# Antibody Fv variants against a Collinsella adhesin head protein

The target is the auto-transporter adhesin head GIN domain-containing protein from Collinsella.

Target sequence (possibly a single domain): MLEGTYAVSAQTPVGSKRGEVTFSHGANGALRAVLNVRGLNIALSSARAEGDFFELSGTISHVLMGKVPFTCTGSVEGDRLIATARSGSVSISLSGMRKELSGRTA

Starting Fv, with VH and VL each numbered sequentially: VH: EVQLVQSGAEVKKPGSSVKVSCKASGYIFTDYDIHWVRQAPGQGLEWIGEIDPEYGETKYNQKFKDRATLTVDKSTSTAYMELSSLRSEDTAVYYCARGVELFGILLLDVWGQGTLVTVSS VL: DIQMTQSPSSVSASVGDRVTITCKASQSINNYLAWYQQKPGKSPKLLIYKAYGRRSGVPSRFSDSGSGTDFTLTISSLQPEDFATYFCQQYWGLQMTFGGGTKVEIK

Structure prediction before any mutation:
């Protein structure tokens, strides 16, 4: 139910920002996730799923801030994704929709 | 090297318009918003607005929303700020700047050299 | 919108002096504040931001403090290259706003 590519947006104090998340499973059944956000290099250290709920941890390599640790927890209901990303005391709400296959082309 | 290079100084009459260009190089142009900020002589900095060069979405300071127009040309990695109905108080140095954001933090990390716009009769 | 009140508007100081600049927001901006340095005839440069405990590689004599509505920038031992105008910038609200600037001049 989690698998697929989602177009996500983040609500920030300065407006909404866009990105993508792709969920899949590896050969061992472990959750895989790929996060694409413009201007960021994101490396996951952990990805877990429990039903339609997920928990991601990793680091973001940012042009000014260097390596920034983060966590992201959330869920999928049908085609709708909701999540919260956290780093230190900052949290950001995310929402998204599953993309059609033709809409996944970069 | 990340650079923003702006068009040259302009002298304008009241009631006319000016269009300032800002050419970006050294990075992926559509990865970062472009902000416009002005500085009147001997004064502080005043934010005009921002544009998302990927989608063309804009936000404006309410003071300027009826007179300022921000655009981009992705093919030339160039942002533009047009200000219409110019008045003498619009005399200022106009800057473009690259916005960098993470987790709601927004900073202007690279600035153009500035464009002096003088409005006089 | 969130207004930033910066003081003093100018300060005369000598090399080696301690200089403190304050910036007050009209409402809480948490820690979403940055400092810029502008030398005469030049564009502003990002100096300090306090997110995730990181600084922008600025000399150790520059420090910032505060939260909520009241913020300071301190130069512990002023150097010749520090004579400039300093601006605070908030990025908590819907549109970015700057303080009025503080000009640090040679006494």
């Amino acid at each position: 139910m989690l698998e697929g590519t989602y177009a996500v947006s983040a609500q920030t104090p300065v407006g909404s920002k866009r990105g993508e998340v792709t969920f899949s499973h590896g050969a061992n059944g472990a959750l895989r996730a790929v996060l694409n956000v413009r201007g960021l290099n994101i490396a996951l250290s952990s990805a877990r799923a429990e039903g339609d709920f997920f928990e991601l941890s990793g680091t973001i390599s940012h042009v000014l801030m260097g390596k920034v640790p983060f966590t992201c927890t959330g869920s999928v209901e049908g085609d709708r994704l909701i999540a919260t990303a956290r780093s230190g005391s900052v949290s950001i709400s995310l929402s998204g929709m599953r993309k059609e296959l033709s809409g996944r082309t970069a | 090297e990340v650079q923003l290079v702006q068009s040259g100084a302009e002298v304008k009459k009241p009631g006319s318009s000016v269009k300032v260009s800002c050419k970006a190089s050294g990075y992926i142009f559509t990865d970062y918003d472009i902000h416009w900020v002005r500085q009147a002589p001997g004064q502080g900095l005043e934010w005009i607005g921002e544009i998302d060069p990927e989608y063309g979405e804009t936000k404006y300071n309410q003071k300027f929303k009826d007179r300022a127009t921000l655009t981009v040309d992705k093919s030339t990695s160039t942002a533009y700020m047009e200000l219409s109905s110019l008045r003498s108080e619009d005399t200022a140095v106009y800057y473009c700047a690259r916005g960098v954001e993470l987790f709601g933090i927004l900073l202007l990390d690279v600035w153009g050299q500035g464009t002096l716009v003088t409005v006089s009769s | 919108d969130i207004q930033m009140t910066q003081s003093p508007s100018s300060v005369s100081a000598s090399v080696g002096d301690r200089v403190t600049i304050t910036c007050k927001a009209s409402q809480s901006i948490n820690n979403y504040l940055a400092w810029y340095q502008q030398k005469p005839g030049k564009s502003p440069k990002l100096l300090i931001y306090k997110a995730y405990g990181r600084r922008s590689g600025v000399p150790s004599r520059f420090s910032d403090s505060g939260s909520g509505t009241d913020f300071t920038l301190t130069i512990s031992s002023l150097q010749p290259e520090d004579f400039a105008t300093y601006f605070c910038q908030q990025y908590w609200g819907l549109q970015m706003t700057f303080g009025g600037g503080t000009k640090v001049e040679i006494k």

All structures and binding effects described here are computed, and none has been measured.

## VH Asp31→Tyr

What happens when an aromatic ring replaces this CDR-H1 acid?

Prediction: The mutation is tolerated, and the starting design stays in place. Asp31 lies against target Arg38 and Gly39 and makes a backbone hydrogen bond to Arg38. Tyr31 keeps only the Gly39 contact, suggesting that this position's hold on Arg38 is dispensable.

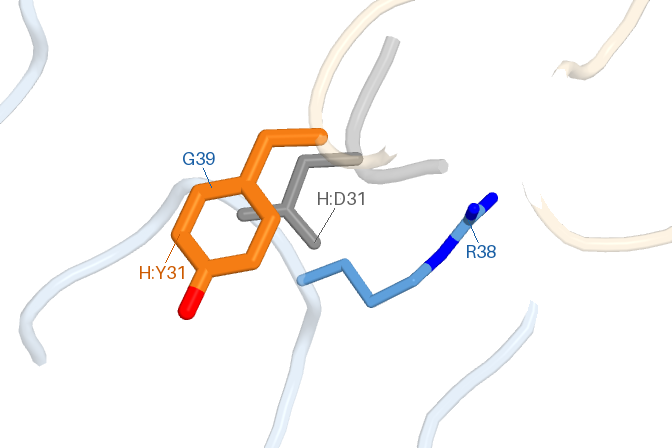
VH Asp31→Tyr beside target Arg38 and Gly39, with the old side chain gray, the new one orange and target residues blue. The close-ups each come from a single predicted structure, whose polar contacts are dashed; the text goes by what most predictions agree on, which may be fewer bonds.

## VH Asp31→Ser + VH Phe103→Tyr

How do two new hydroxyl groups, in CDR-H1 and CDR-H3, fare?

Prediction: The variant ranks worse and cannot be placed reliably. Phe103 normally sits among target Ile60, Phe70, Ala85, Ser87 and Ile92. This largely nonpolar pocket may resist a hydroxyl, though the two mutations are not separated.

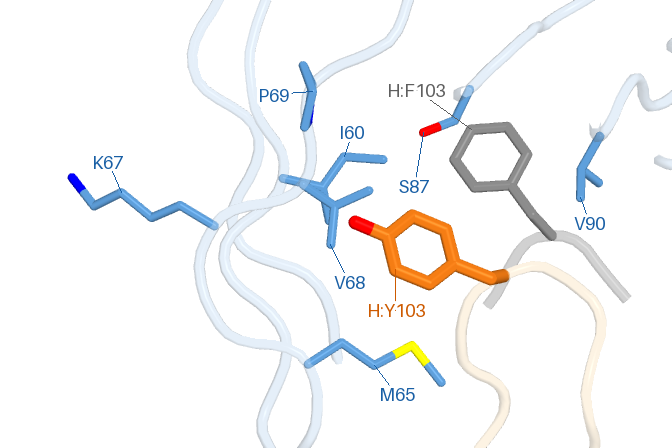
VH Phe103→Tyr, overlaid on the earlier pose, near target Ile60, Val68, Ser87 and Val90.

## VH Glu101→Asp + VH Phe103→Val

What does shortening two CDR-H3 side chains do?

Prediction: The pair is predicted to diminish binding. Glu101 forms a salt bridge with target Lys17 and hydrogen bonds to Thr12 and, through backbone, His62. Aspartate may fall short of its partners and valine may underfill the pocket, but the variant's pose is too uncertain to tell.

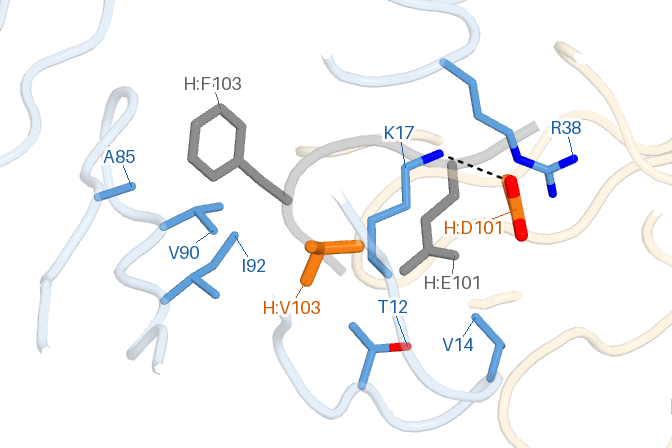
VH Glu101→Asp + VH Phe103→Val with target Thr12, Lys17, Ala85 and Ile92.

## VH Tyr32→Gly

What follows from removing this CDR-H1 side chain?

Prediction: The design ranks worse. Tyr32 only grazes target Arg38, Gly39 and Val63, yet without it no dependable pose emerges. The ring may support the loop's shape, which flexible glycine would loosen.

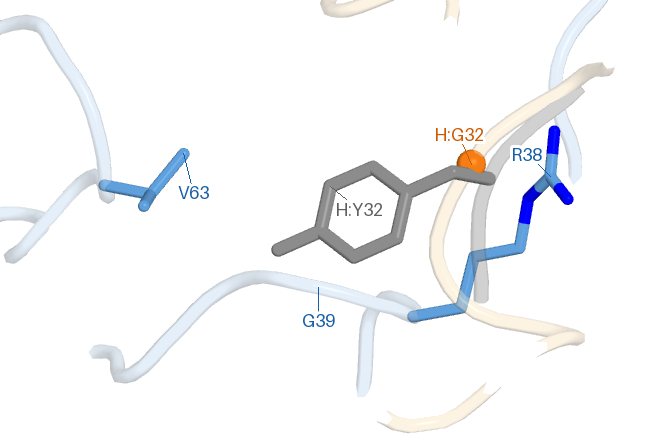
VH Tyr32→Gly, superimposed on the earlier pose, near target Arg38, Gly39 and Val63.

## VH Tyr32→Ser + VL Tyr49→Arg

How does the Fv respond to trading two rings for serine and arginine?

Prediction: The combination is predicted to be severely damaging. VL Tyr49, in the framework, hydrogen bonds to the backbone of target Leu64 and rests on Met65. A charge may suit this greasy loop poorly, and VH position 32 again loses its ring. The new contacts are unclear.

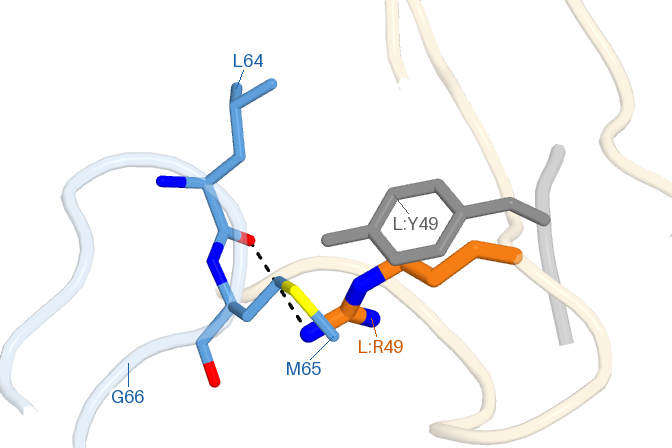
VL Tyr49→Arg beside target Leu64, Met65 and Gly66.

## VH Glu54→Tyr

What is the effect of exchanging a CDR-H2 acid for tyrosine?

Prediction: The mutation is predicted to boost binding, giving the best design so far. Glu54 has no lasting target contact, whereas Tyr54 lies against target Arg38, plausibly because a ring suits arginine's flat charged group. VH Tyr32 and VL Leu46 gain contacts with target Val63 and Leu64, respectively, although Arg38 loses its hydrogen bond with VH Asp31 and salt bridge with VH Asp33.

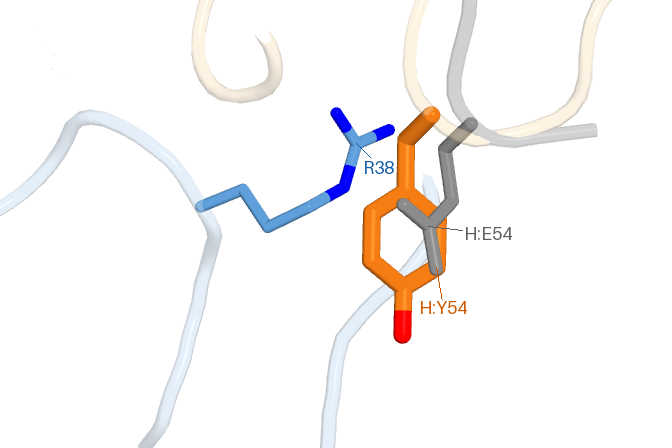
VH Glu54→Tyr beside target Arg38.

## VH Tyr32→Phe + VL Tyr49→Trp

What if these two tyrosines become other aromatic residues?

Prediction: The variant ranks better, and both mutations are carried forward. Phe32 keeps the contact with target Val63 and adds Gly39. Trp49 stays against target Leu64 but gives up the backbone hydrogen bond. Nonpolar packing may matter more than hydroxyls here, though neither mutation can be credited alone.

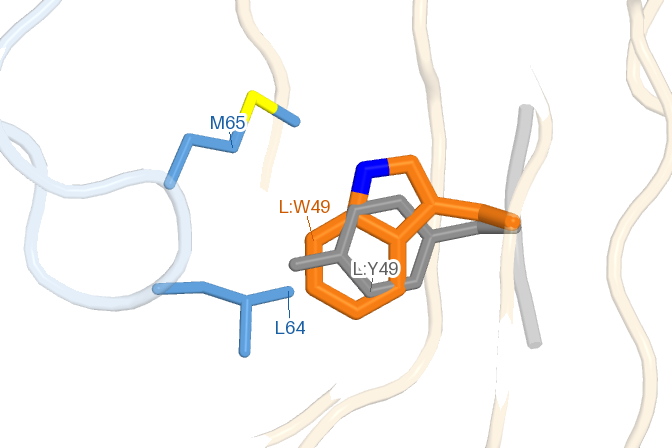
VL Tyr49→Trp with target Leu64 and Met65.

## VH Val100→Arg

How does a long, positive side chain fare here in CDR-H3?

Prediction: It is predicted to be damaging. Val100 contacts target His62 and Leu64. Arg100 touches target Leu40 and His62 and adds hydrogen bonds, including one to the Arg38 backbone, but brings its charge near Arg38's. Repulsion, together with a lost hydrogen bond from VH Glu101 to target Thr12, may outweigh the gains.

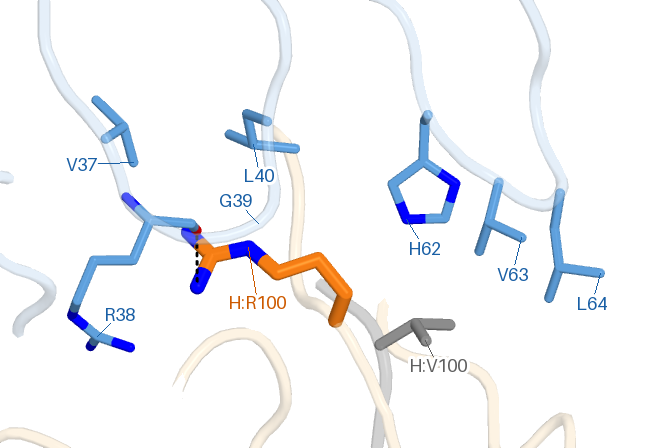
VH Val100→Arg among target Arg38, Leu40, His62 and Leu64.

## VH Glu57→Asp

Does the length of this CDR-H2 acid matter?

Prediction: The shorter acid ranks worse. Both form a salt bridge with target Arg18, and VH Asp31 and Asp33 even recover their polar links to target Arg38. The contacts do not explain the decline.

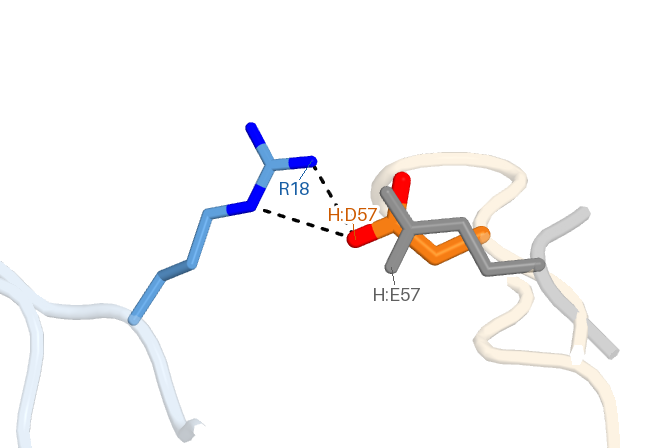
VH Glu57→Asp beside target Arg18.

## VL Trp92→Tyr

What does a smaller aromatic residue do in CDR-L3?

Prediction: The ranking is essentially unchanged, so Trp92 stays. Tryptophan rests on target Pro13, while tyrosine only brushes Pro13 and Val14, suggesting that this packing contributes little.

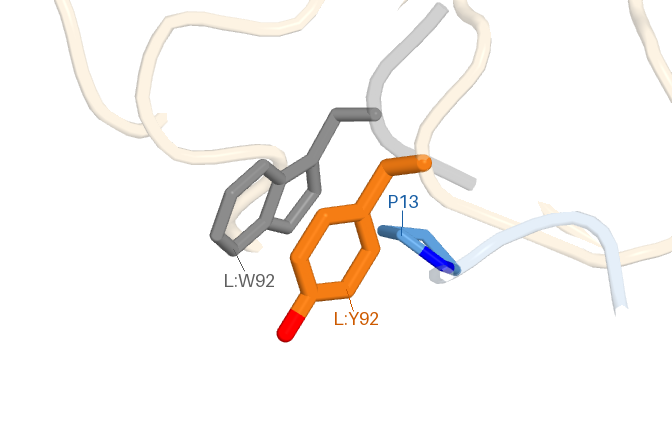
VL Trp92→Tyr next to target Pro13.

## VL Gly93→Asn

What comes of giving this CDR-L3 glycine a polar side chain?

Prediction: The mutation is predicted to be advantageous and joins the best design so far. Both residues merely skim the target, but neighboring VL Leu94 gains a backbone-to-backbone hydrogen bond with target Pro13, while VH Lys59 loses its bond to the target Val14 backbone. Asparagine may act indirectly, by adjusting the loop's shape.

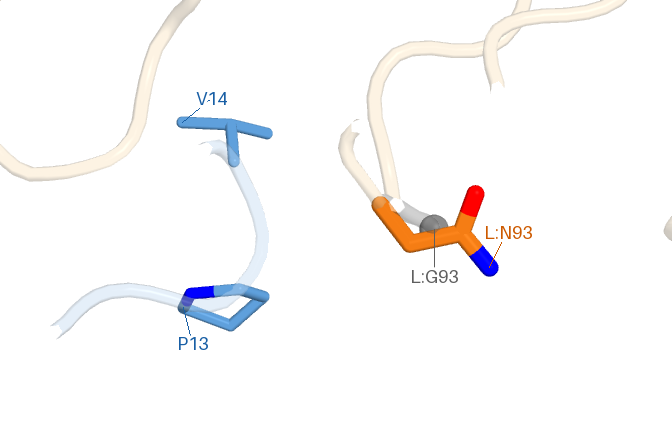
VL Gly93→Asn near target Pro13 and Val14.

## VH Phe103→Ile

How does a branched hydrophobic residue compare with the CDR-H3 ring?

Prediction: It ranks far worse. Phe103 contacts target Ile60, Phe70, Ala85, Arg86, Ser87, Val90 and Ile92, whereas Ile103 reaches only Thr12 and Ile92. VH Glu101 also loses its hydrogen bond to target Thr12. The pocket appears to need the ring's size and shape as well as its hydrophobicity.

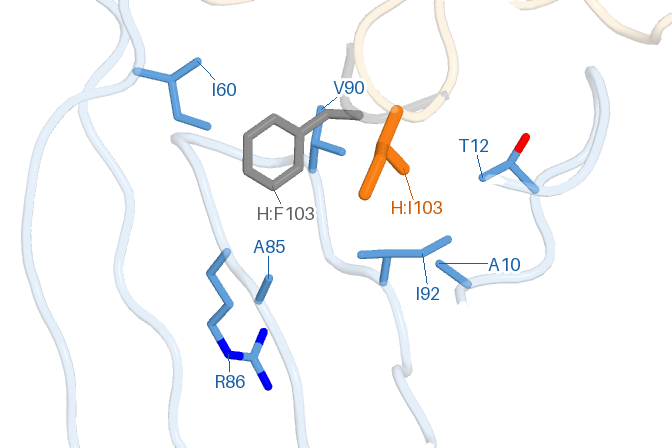
VH Phe103→Ile among target Thr12, Ile60, Ala85, Val90 and Ile92.

## VH Asp31→Glu + VL Leu94→Tyr

What results from enlarging one residue each in CDR-H1 and CDR-L3?

Prediction: Binding is expected to diminish. Glu31 keeps target Gly39 but loses Arg38, while Tyr94 preserves leucine's backbone bond to target Pro13 and contact with Val14. Since VH Tyr31 also loses Arg38 without penalty, the cause remains unclear.

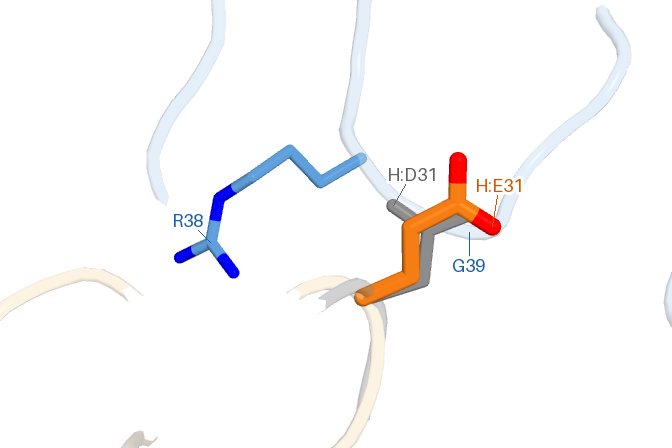
VH Asp31→Glu beside target Arg38 and Gly39.

## VH Leu102→His + VH Phe103→Asp

What happens when two adjacent CDR-H3 residues turn polar?

Prediction: The pair is predicted to be highly damaging, with no trustworthy pose. Leu102 normally nestles among target Leu40, Ile60, His62, Met65 and Val68, beside the pocket holding Phe103. Burying polar groups there, especially a charged one, probably strips them of water with little compensation.

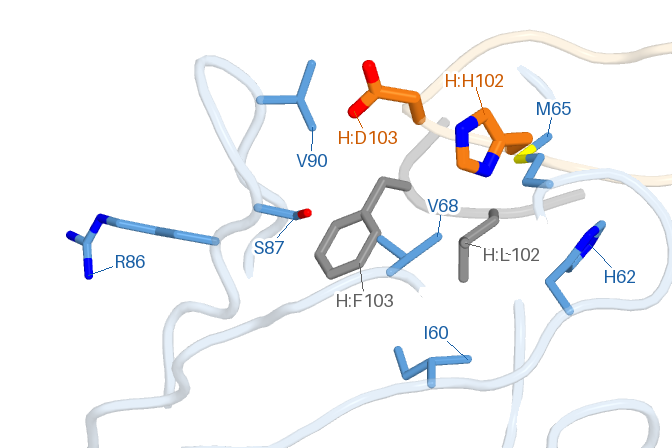
VH Leu102→His + VH Phe103→Asp, overlaid on the earlier pose, near target Ile60, His62, Met65 and Val90.

## VL Arg54→Lys

Does it matter which positive residue occupies this CDR-L2 position?

Prediction: Lysine is tolerated but brings no gain, and Arg54 is retained. Arginine hydrogen bonds to the backbone of target Met65, whereas lysine makes no persistent contact. That bond seems to be of minor value.

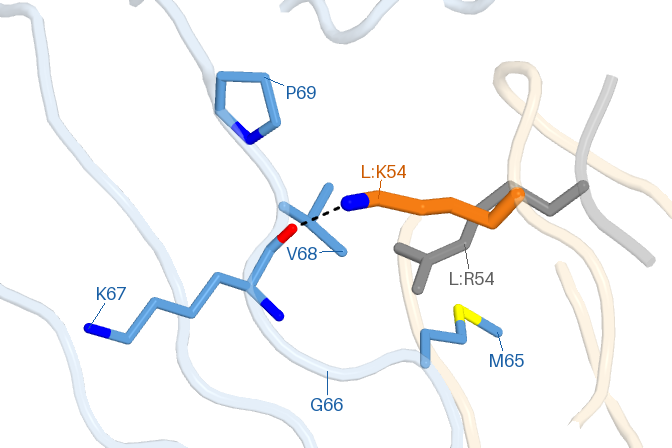
VL Arg54→Lys near target Met65, Gly66 and Lys67.

## VH Asp31→Arg + VH Tyr54→Gln

How does a CDR-H1 charge reversal combine with a CDR-H2 amide?

Prediction: The variant ranks far worse. Both original residues lie against target Arg38. Afterward, Arg31 makes only a backbone hydrogen bond to it and Gln54 hardly reaches it, although VH Asp33 regains its salt bridge. Lost ring packing and added positive charge could both contribute.

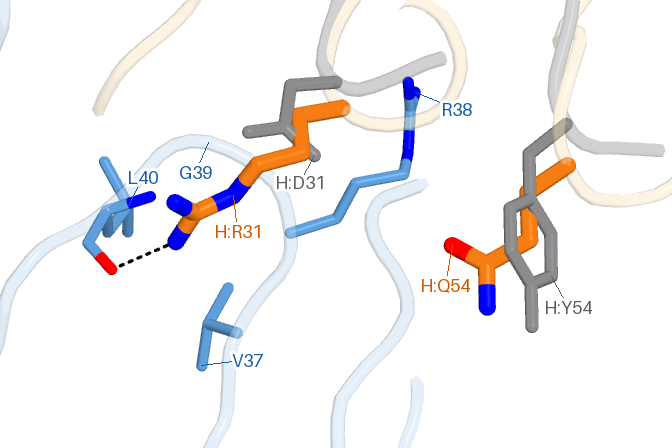
VH Asp31→Arg + VH Tyr54→Gln around target Arg38 and Gly39.

## VL Leu94→Ile

What does moving the branch point of this CDR-L3 side chain do?

Prediction: The effect is neutral, and Leu94 stays. Both residues touch target Val14 and make the backbone bond with Pro13, so isoleucine appears to do the same job.

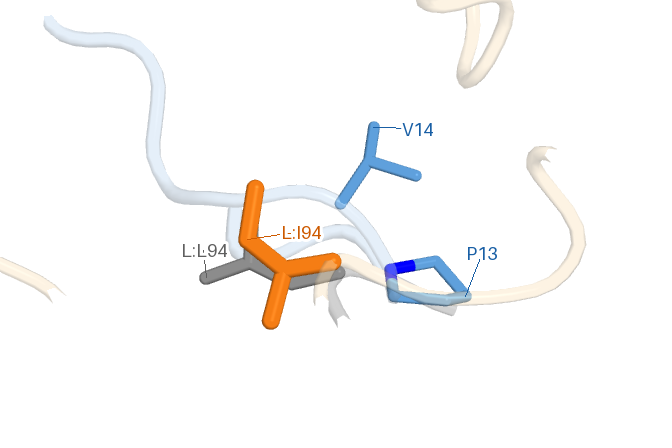
VL Leu94→Ile with target Pro13 and Val14.

## VL Tyr52→Gly + VL Asn93→Gly

How do glycines in CDR-L2 and CDR-L3 affect the design?

Prediction: Together they are predicted to diminish binding. Gly52 loses tyrosine's contacts with target Val68 and Val90. Gly93 skims the target as asparagine does, but the bond between VL Leu94 and target Pro13 disappears, while VH Lys59 regains its bond to target Val14. Undoing the favorable Asn93 probably contributes, so the cost of losing Tyr52 is uncertain.

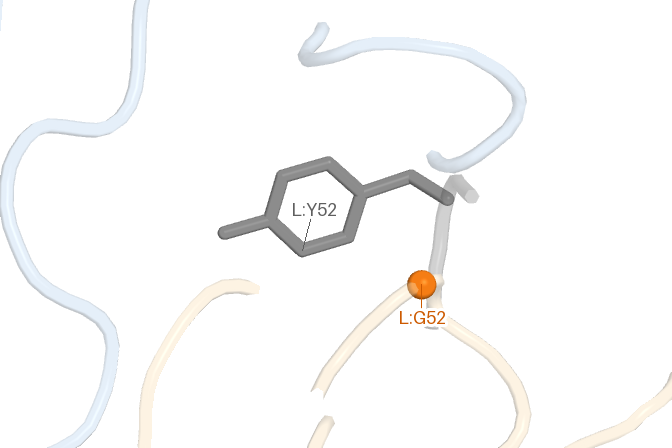
VL Tyr52→Gly, with the old binder overlaid on the new pose and no target residue near enough to draw.

## VH Tyr32→Phe + VH Glu54→Tyr + VL Tyr49→Trp + VL Gly93→Asn

The best design overall carries these four mutations. It ranks far better than the start, and its interface is modelled with confidence.

Final sequence: VH: EVQLVQSGAEVKKPGSSVKVSCKASGYIFTDFDIHWVRQAPGQGLEWIGEIDPYYGETKYNQKFKDRATLTVDKSTSTAYMELSSLRSEDTAVYYCARGVELFGILLLDVWGQGTLVTVSS VL: DIQMTQSPSSVSASVGDRVTITCKASQSINNYLAWYQQKPGKSPKLLIWKAYGRRSGVPSRFSDSGSGTDFTLTISSLQPEDFATYFCQQYWNLQMTFGGGTKVEIK

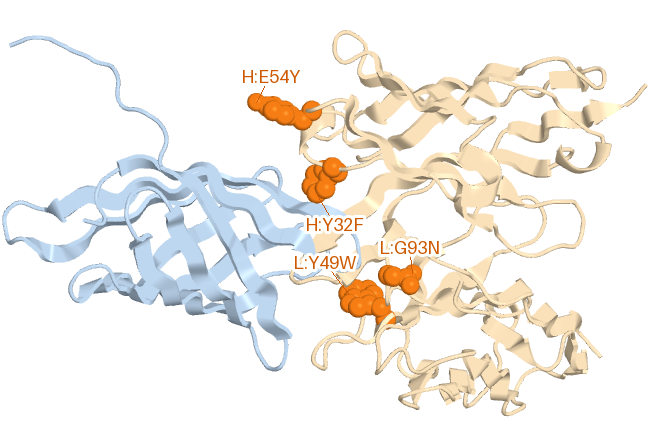
The final complex, with the target pale blue, the binder pale orange and side chains that differ from the start as orange spheres.

## What this target wants from a binder

The predictions favor a hydrophobic CDR-H3 core, with VH Phe103 filling the pocket on the target's strands and VH Leu102 beside it. Isoleucine at 103 is very costly, and every paired variant altering that position also ranks worse.

Around this core, they favor aromatic residues: VH Tyr54 on target Arg38 and, assessed as a pair, VH Phe32 and VL Trp49 on target Val63 and Leu64. They also prefer glutamate over aspartate at VH 57, facing target Arg18, and VL Asn93, which accompanies a backbone bond to target Pro13. VH 31 and VL 54, 92 and 94 each accept at least one substitute.

The models argue against shrinking the core or making it polar, removing the ring at VH 32, and adding positive charge near target Arg38.